Biochemist: The target is a bacterial four helix bundle protein: MYEDINKLVVFQKAHVLVLEIYKITRHFPREEQYGLMSQMKRAAVSIPSNIAEGRARGSTKEYKRFLLIARGSLEELKYQIYLSKDLKFINQAQYEELITKVDQVGRMLNGLVRKIEG

The starting binder is a nanobody, numbered sequentially along its chain: EVQLVESGGGLVQPGRSLTLSCAASGFTISEYIVGWYRQAPGKQRELVAAIFWGMIEYIDSVRGRFTISRDNAKNSIYLQMNSLRPEDTALYYCARSNVDEFYGYLEFYWGQGTQVTVSS

A model of the two together, with the target as the first chain:
């Protein structure tokens, strides 16, 4: 019934995740400004950017292609969040909160891909 | 307190236009998915149009005829309804929706609705 707003919902969740990544990386060591901090921001931004681009392309095949690219960026970001915890740039609570948001976006992306295929 | 107050409904002839307004308070509309839904007698409530950021969704039956817009300064959303048809007759609701972070399902905050009647 309200499934037809799921495209907006996944985009909203991805956008919130981007904001959280920018917030948390502000406190990374200064030497990471062009390293892990930059890479995480880029991976995060790529997620909603590809969702938006896929929607704009106007074909189901292209929409799926861009959703899969977004999913790939999400997996890249997931590793980078884990790495940030191992490097002690974020604590366990911050890690768990970010991973919860990543997993929510992942489940929604998978749902959209399945809807296109079914 | 989250509040959504719709206005602009009425009785119009087929082919005419109406503009619905929704004034929101208690939250900033640009931070949430906001939209218009409608319910005809004996039917399920259905999405009409929703907006978040620069992304807009319409149901197919209104695409090209209805336009949703947002005025962040007035914390308001609008629905411009052109080329109205009898099948557009319904109670129109403004709504804020968000995904519950813990359970992942949609939560809605509804206005009281404004009636649109399209008849000869």
């Amino acid at each position: 019934m309200y499934e037809d707003i799921n495209k907006l919902v996944v985009f909203q969740k991805a956008h919130v995740l981007v904001l959280e990544i920018y917030k948390i990386t502000r406190h990374f060591p200064r030497e990471e400004q062009y390293g892990l901090m930059s890479q995480m921001k880029r991976a995060a931004v790529s997620i909603p950017s590809n969702i938006a681009e896929g929607r704009a392309r106007g074909s189901t095949k292209e929409y799926k292609r861009f959703l899969l690219i977004a999913r790939g960026s999400l997996e890249e970001l997931k590793y980078q969040i884990y790495l940030s915890k191992d490097l002690k740039f974020i604590n366990q609570a911050q890690y768990e909160e970010l991973i919860t948001k990543v997993d929510q976006v992942g489940r929604m992306l998978n749902g959209l891909v399945r809807k296109i295929e079914g | 307190e989250v509040q959504l107050v719709e206005s602009g409904g009425g009785l119009v002839q087929p082919g005419r236009s109406l503009t619905l307004s929704c004034a929101a308070s208690g939250f900033t509309i640009s931070e949430y998915i906001v939209g218009w839904y409608r319910q005809a007698p004996g039917k399920q409530r259905e999405l009409v149009a929703a907006i978040f950021w620069g992304m807009i969704e319409y149901i197919d039956s209104v695409r090209g005829r209805f336009t949703i817009s947002r005025d962040n300064a007035k914390n308001s959303i609008y629905l411009q309804m052109n080329s109205l048809r009898p099948e557009d007759t319904a109670l129109y609701y403004c709504a804020r929706s968000n995904v519950d972070e813990f359970y992942g399902y949609l939560e809605f905050y509804w206005g009281q609705g404004t009636q649109v009647t399209v008849s000869s």

Every structure and outcome here is a computed prediction, with no lab measurement behind it.

Do the binder mutations Ile56Thr, Ser97Val and Val99Leu damage binding?

Structural biologist: They don't; predicted binding improves, making this the best design so far. In CDR3, Val99 lies against the target's Val9 and Lys13. The longer leucine keeps both, reaches target Gln104 and Met108, and adds a backbone hydrogen bond to Lys13. Binder position 56 keeps its backbone bond to target Arg55, and 97 still grazes target Ile5. Leucine's reach plausibly helps, though the mutations aren't separated.

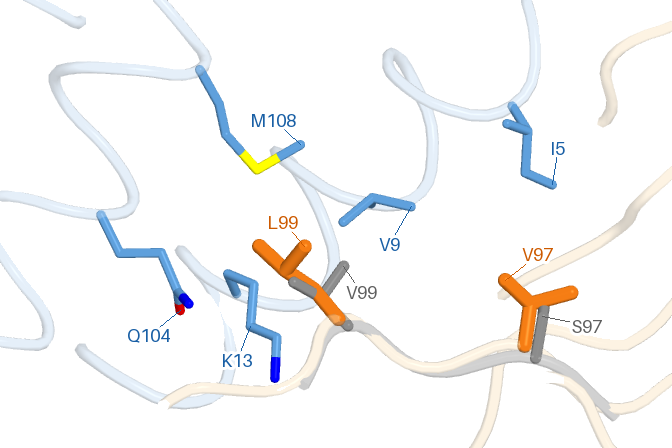
Val99Leu and Ser97Val, with old side chains gray, new ones orange, and target Ile5, Val9, Lys13, Gln104 and Met108 blue. Only one of the repeated predictions is pictured each time, with dashes for its possible hydrogen bonds; only those that persist from model to model count as bonds in the text.

Biochemist: In what direction, if any, would Met55Phe, Asn98Asp and Glu101Asp move binding?

Structural biologist: Predicted binding stays about put, so they aren't kept. In CDR2, Phe55 retains methionine's contacts with target Phe11, Ala52 and Arg55 but loses Leu8. In CDR3, Asp98 gives up light contacts, while Asp101 adds a salt bridge to target Lys13 and a backbone bond to Gln104. Gains and losses may cancel.

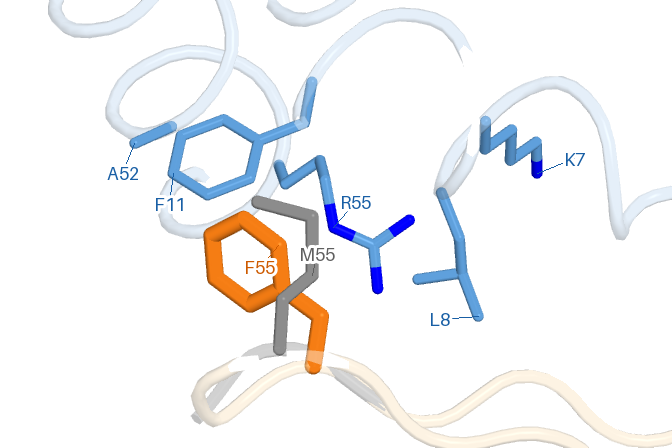
Met55Phe beside target Leu8, Phe11, Ala52 and Arg55.

Biochemist: Predict how Asn98Asp, Glu101Asp and Phe102Val shift affinity.

Structural biologist: Predicted affinity is about unchanged, and the best design so far stands. Binder position 101 trades a salt bridge with target Lys101 for one with Lys13, perhaps an even exchange. The binder's Leu99 loses its backbone bond, and neither Asp98 nor Val102 makes lasting contact.

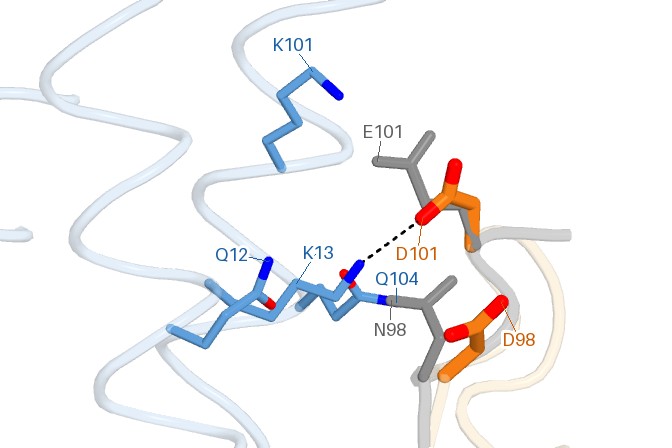
Glu101Asp and Asn98Asp with target Gln12, Lys13, Lys101 and Gln104.

Biochemist: Ala50Leu, Trp53Leu and Glu57Arg: good idea or bad idea for binding?

Structural biologist: Bad idea; predicted binding drops. Both CDR2 leucines pack against the target, but Glu57 loses its salt bridge to target Arg55. The new arginine pairs with target Asp4, yet sits near the positive Lys7 and Arg55, so repulsion may contribute.

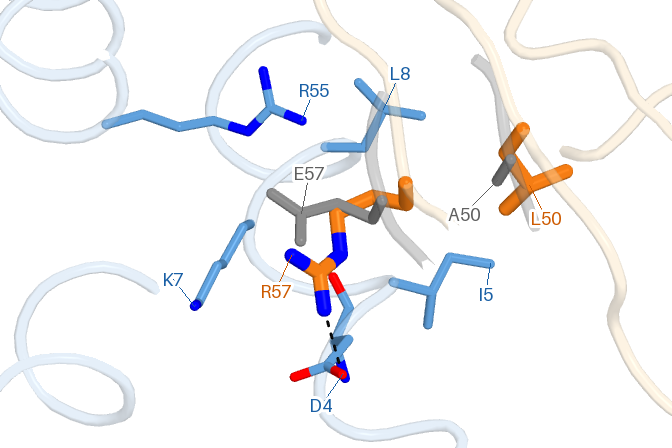
Glu57Arg and Ala50Leu with target Asp4, Ile5, Lys7, Leu8 and Arg55.

Biochemist: Are Ala50Met, Asn98Asp and Leu99Phe likely to strengthen binding?

Structural biologist: No, it is predicted to be far weaker. The variant can't be placed reliably on the target, so there are no new contacts to interpret. A rigid ring may fit poorly where the binder's Leu99 sits, but that is conjecture.

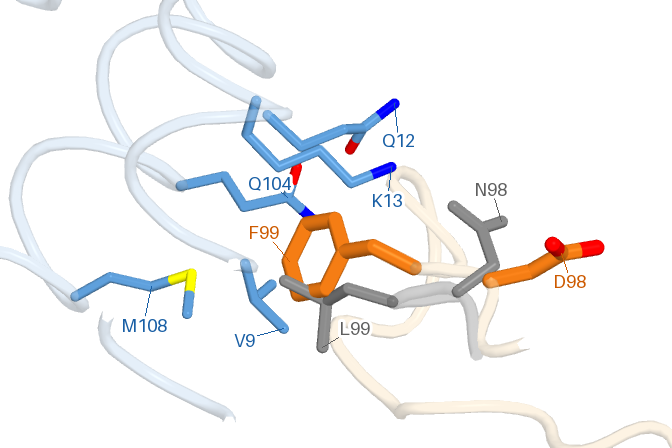
Leu99Phe and Asn98Asp laid onto the earlier design's pose, with target Val9, Gln12, Lys13, Gln104 and Met108.

Biochemist: Assess whether Met55Phe, Phe102Thr and Tyr103Thr damage binding.

Structural biologist: They don't; modelled binding improves, and all three carry forward. The binder's Phe55 again meets target Phe11, Ala52 and Arg55, a reasonable setting for an aromatic ring. CDR3 positions 102 and 103 have no stable contact before or after. Since Met55Phe also appears in a neutral variant, the contacts don't settle where the gain comes from.

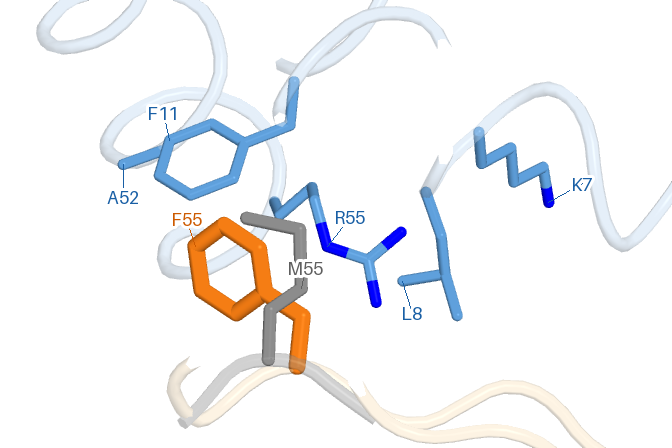
Met55Phe among target Lys7, Leu8, Phe11, Ala52 and Arg55.

Biochemist: Which way, if any, would Glu101Asp alone move binding?

Structural biologist: Neither way appreciably, by prediction, so glutamate stays. Both acids bridge the target's Lys13 and Lys101, and aspartate adds a hydrogen bond to Gln104 without evident benefit. Charge seems to matter more than length here.

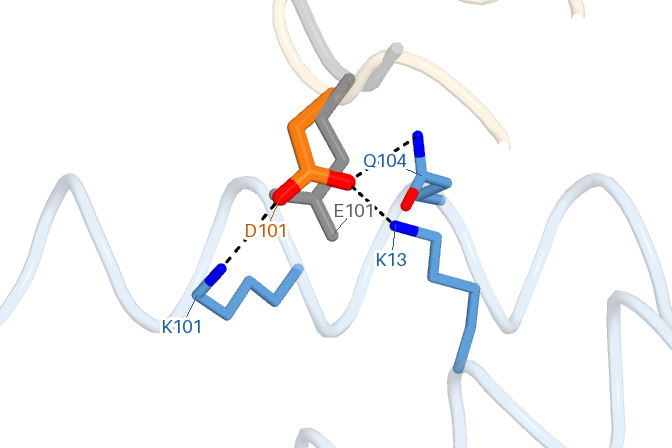
Glu101Asp with target Lys13, Lys101 and Gln104.

Biochemist: What shift in affinity do you predict for Phe55His, Val97Thr and Leu106Asn?

Structural biologist: Downward; predicted affinity drops sharply. The binder's His55 keeps target Phe11 but loses Ala52 and Arg55. In CDR3, Asn106 loses leucine's contact with target Met1, and Thr97 only brushes the surface. All three mutations add polarity, so lost hydrophobic packing is a plausible cause.

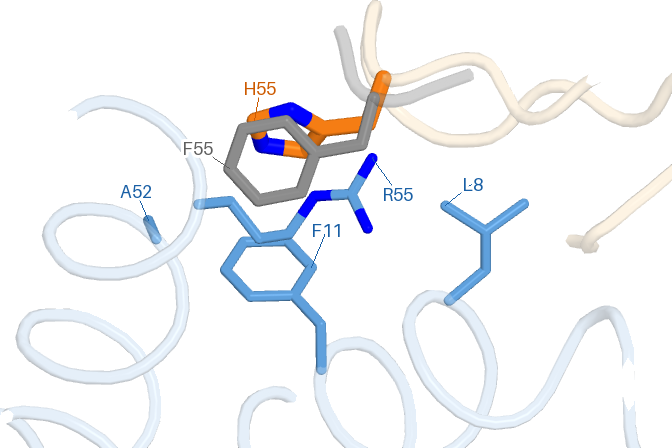
Phe55His with target Leu8, Phe11, Ala52 and Arg55.

Biochemist: Is Gly54Arg a good or bad idea?

Structural biologist: Good idea; predicted affinity rises, and this becomes the best design so far. Neither residue at this CDR2 position holds a contact with the target, so the contacts don't explain it. Replacing flexible glycine might steady the loop between the binder's Trp53 and Phe55.

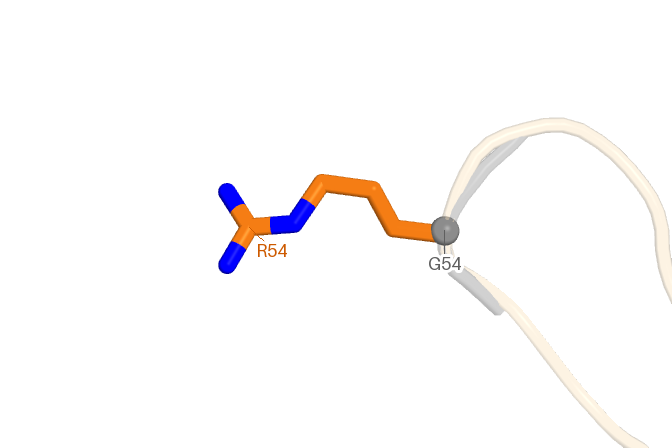
Gly54Arg, with no target residue close enough to draw.

Biochemist: Would Phe55Ser, Val97Ala and Leu99Phe strengthen binding?

Structural biologist: No, they are predicted to weaken it greatly. The binder's small Ser55 loses the ring's packing, and Ala97 only skims target Ile5, which valine now rests against. Its Phe99 touches target Lys13 and Gln104 but loses Val9, Met108 and the backbone bond, suggesting that bulk can't replace leucine's shape.

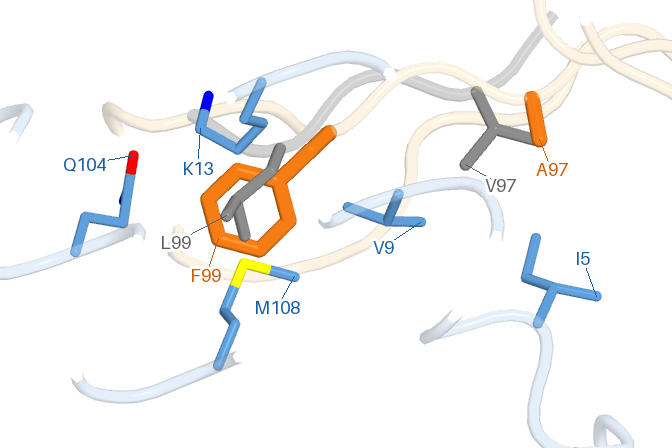
Leu99Phe and Val97Ala with target Ile5, Val9, Lys13, Gln104 and Met108.

Biochemist: Do Ile51Leu, Phe55Tyr and Leu99Asn harm binding?

Structural biologist: They do; predicted binding suffers. The binder's Leu51 and Tyr55 preserve the earlier contacts. Its Asn99 hydrogen-bonds to target Gln104 but loses Met108, and binder Asn98 and Glu101 both let go of target Lys13. That points tentatively to position 99, where an amide would suit methionine less well than leucine does.

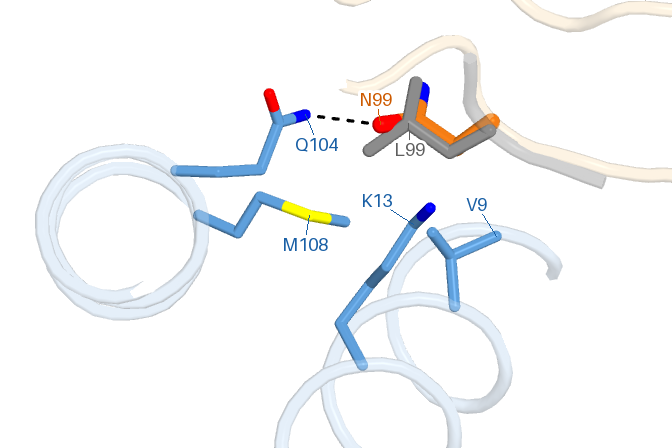
Leu99Asn with target Val9, Lys13, Gln104 and Met108.

Biochemist: In what direction, if any, would Phe52Met move binding?

Structural biologist: Downward, in the prediction. In CDR2, Phe52 rests on the target's Phe11 and Gln12. Methionine keeps Gln12 but exchanges Phe11 for Leu8, which suggests that contact between the two rings is worth more than hydrophobicity alone.

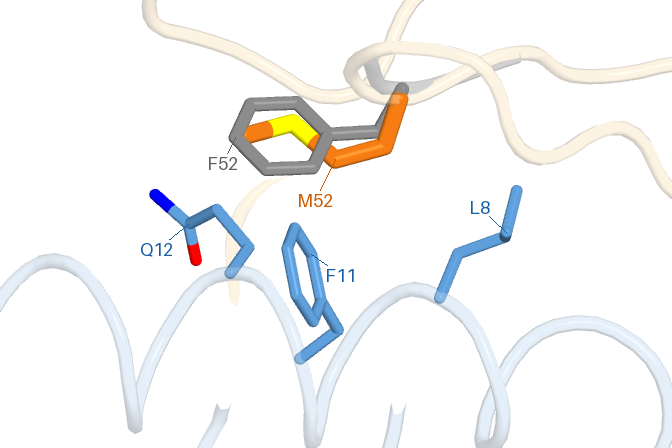
Phe52Met with target Leu8, Phe11 and Gln12.

Biochemist: Predict the effect of Trp53Gly, Thr56Trp and Glu57Asp on affinity.

Structural biologist: A steep predicted drop. The binder's Gly53 has no side chain to cover target Phe11, and its Trp56 loses the backbone bond to target Arg55. The shorter Asp57 keeps the salt bridge but no longer lies against target Lys7 and Leu8. Any of these CDR2 losses could contribute.

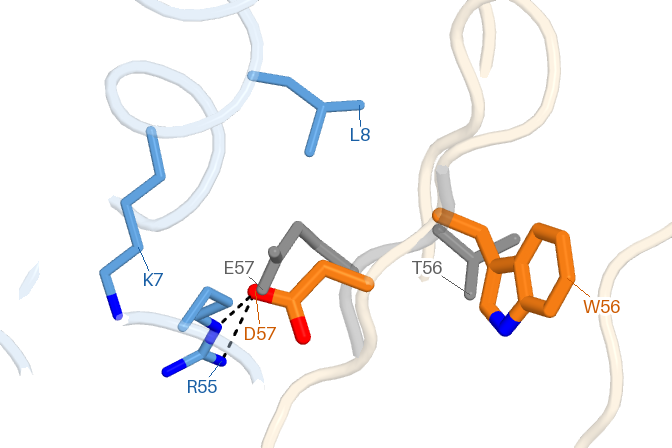
Glu57Asp and Thr56Trp, with the old binder laid onto the new pose, beside target Lys7, Leu8 and Arg55.

Biochemist: Phe55Lys, Glu57Ile and Leu99Ser: good idea or bad?

Structural biologist: Bad; predicted binding falls a long way, and no trustworthy pose emerges. Judging only from the old contacts, the variant puts a positive charge near target Arg55, removes that arginine's acidic partner, and shortens the side chain that reaches target Met108.

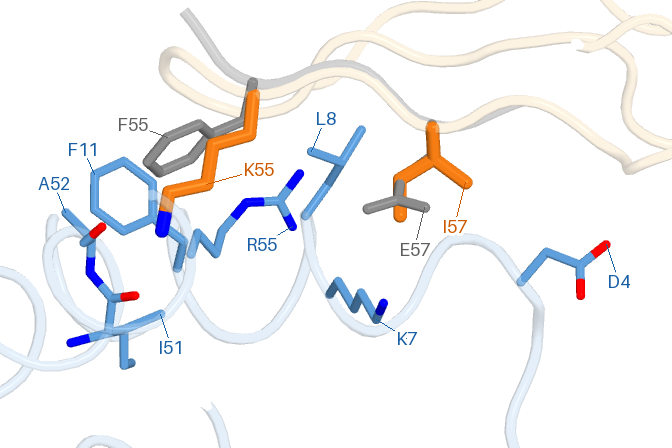
Glu57Ile and Phe55Lys laid onto the earlier design's pose, with target Lys7, Leu8, Phe11, Ala52 and Arg55.

Biochemist: Are Phe55Trp, Glu57Tyr and Asp100Lys likely to strengthen binding?

Structural biologist: No, it is expected to be much weaker. The binder's Trp55 adds target Ile51, and its Tyr57 meets target Asp4, Lys7 and Leu8, but the salt bridge to Arg55 disappears. In CDR3, Lys100 loses a faint contact with target Gln104. Extra packing apparently can't offset the charge changes, though the larger rings could also be at fault.

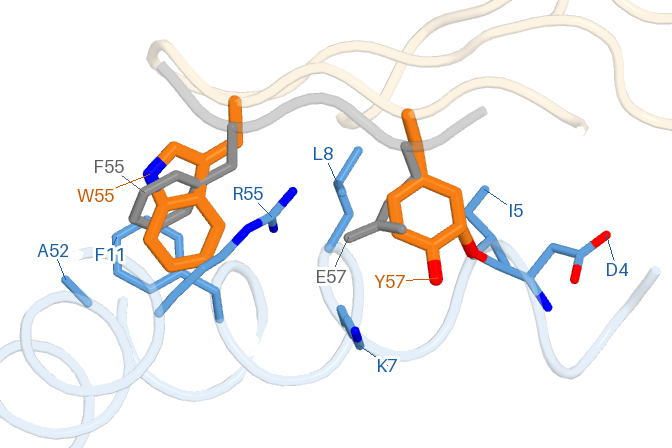
Phe55Trp and Glu57Tyr with target Asp4, Lys7, Leu8, Phe11, Ala52 and Arg55.

Biochemist: Assess whether Trp53Tyr, Leu99Asp and Gly104Gln damage binding.

Structural biologist: They do; computed binding declines. The binder's Tyr53 still meets target Phe11, and binder position 104 remains unengaged. Its Asp99 loses leucine's packing, while its Glu101 loses both salt bridges. A charged side chain probably suits the patch around target Val9 and Met108 poorly.

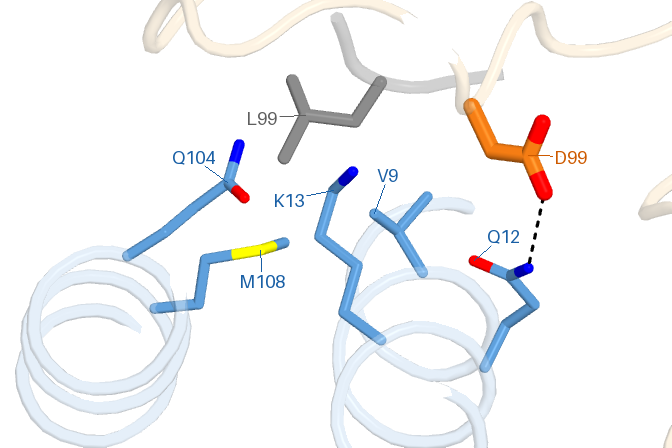
Leu99Asp with target Val9, Gln12, Lys13, Gln104 and Met108.

Biochemist: Which way, if any, would Phe52His move binding?

Structural biologist: Downward, by prediction. Like methionine, histidine here contacts target Leu8 and Gln12 and loses Phe11. A smaller, more polar ring seems unable to stand in for phenylalanine.

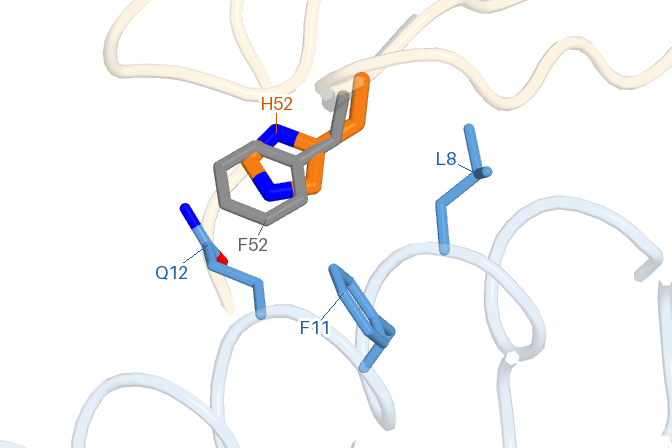
Phe52His with target Leu8, Phe11 and Gln12.

Biochemist: Predict how Trp53His shifts affinity.

Structural biologist: Predicted affinity drops sharply. The binder's Trp53 lies against target Phe11, whereas histidine makes no persistent contact. As the sole mutation, it argues strongly for a broad hydrophobic surface here.

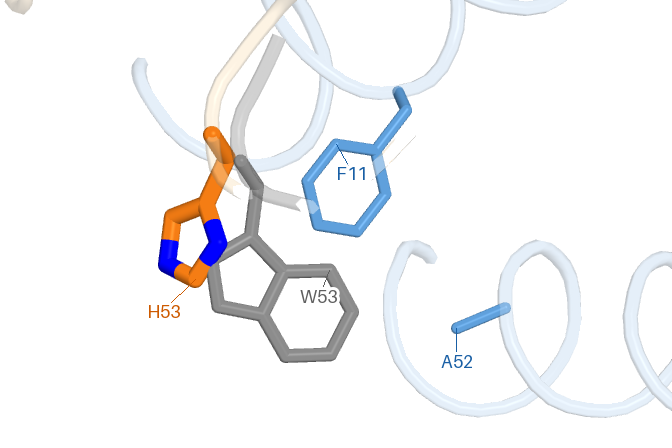
Trp53His with target Phe11 and Ala52.

Biochemist: Which design is best overall, and what does this target want?

Structural biologist: The best carries Gly54Arg, Met55Phe, Ile56Thr, Ser97Val, Val99Leu, Phe102Thr and Tyr103Thr. It has a confidently modelled interface and is predicted to bind far better than the start: EVQLVESGGGLVQPGRSLTLSCAASGFTISEYIVGWYRQAPGKQRELVAAIFWRFTEYIDSVRGRFTISRDNAKNSIYLQMNSLRPEDTALYYCARVNLDETTGYLEFYWGQGTQVTVSS

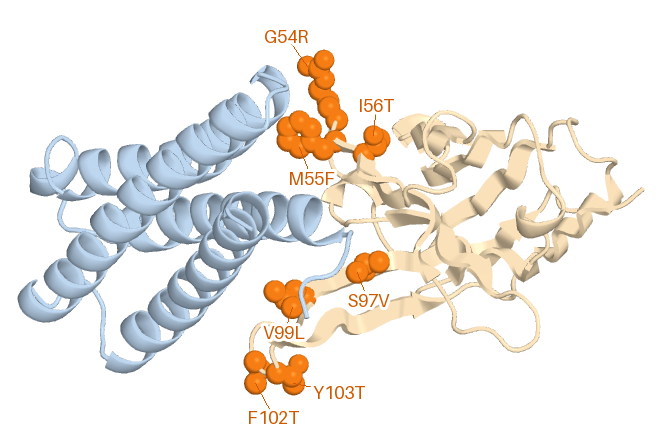
The whole final complex, with the target pale blue, the binder pale orange and side chains that differ from the start as orange spheres.

Structural biologist: The predictions favor an aromatic CDR2, with Phe52, Trp53 and Phe55 gathered around the target's Phe11. Single mutations support 52 and 53 most directly. Alongside them, binder Thr56 offers its backbone and Glu57 its negative charge to target Arg55.

In CDR3, they favor leucine at 99, spanning target Val9, Gln104 and Met108, and either acid at 101, between target Lys13 and Lys101. The binder's Ile33, Leu47, Ala50 and Val97 supply nonpolar cover for target Ile5, and arginine is preferred to glycine at binder position 54 despite making no steady contact.

They disfavor smaller replacements for the CDR2 rings. On the less direct evidence of combined mutations, they also disfavor removing the acid at binder position 57, or putting a polar, charged or aromatic side chain at 99.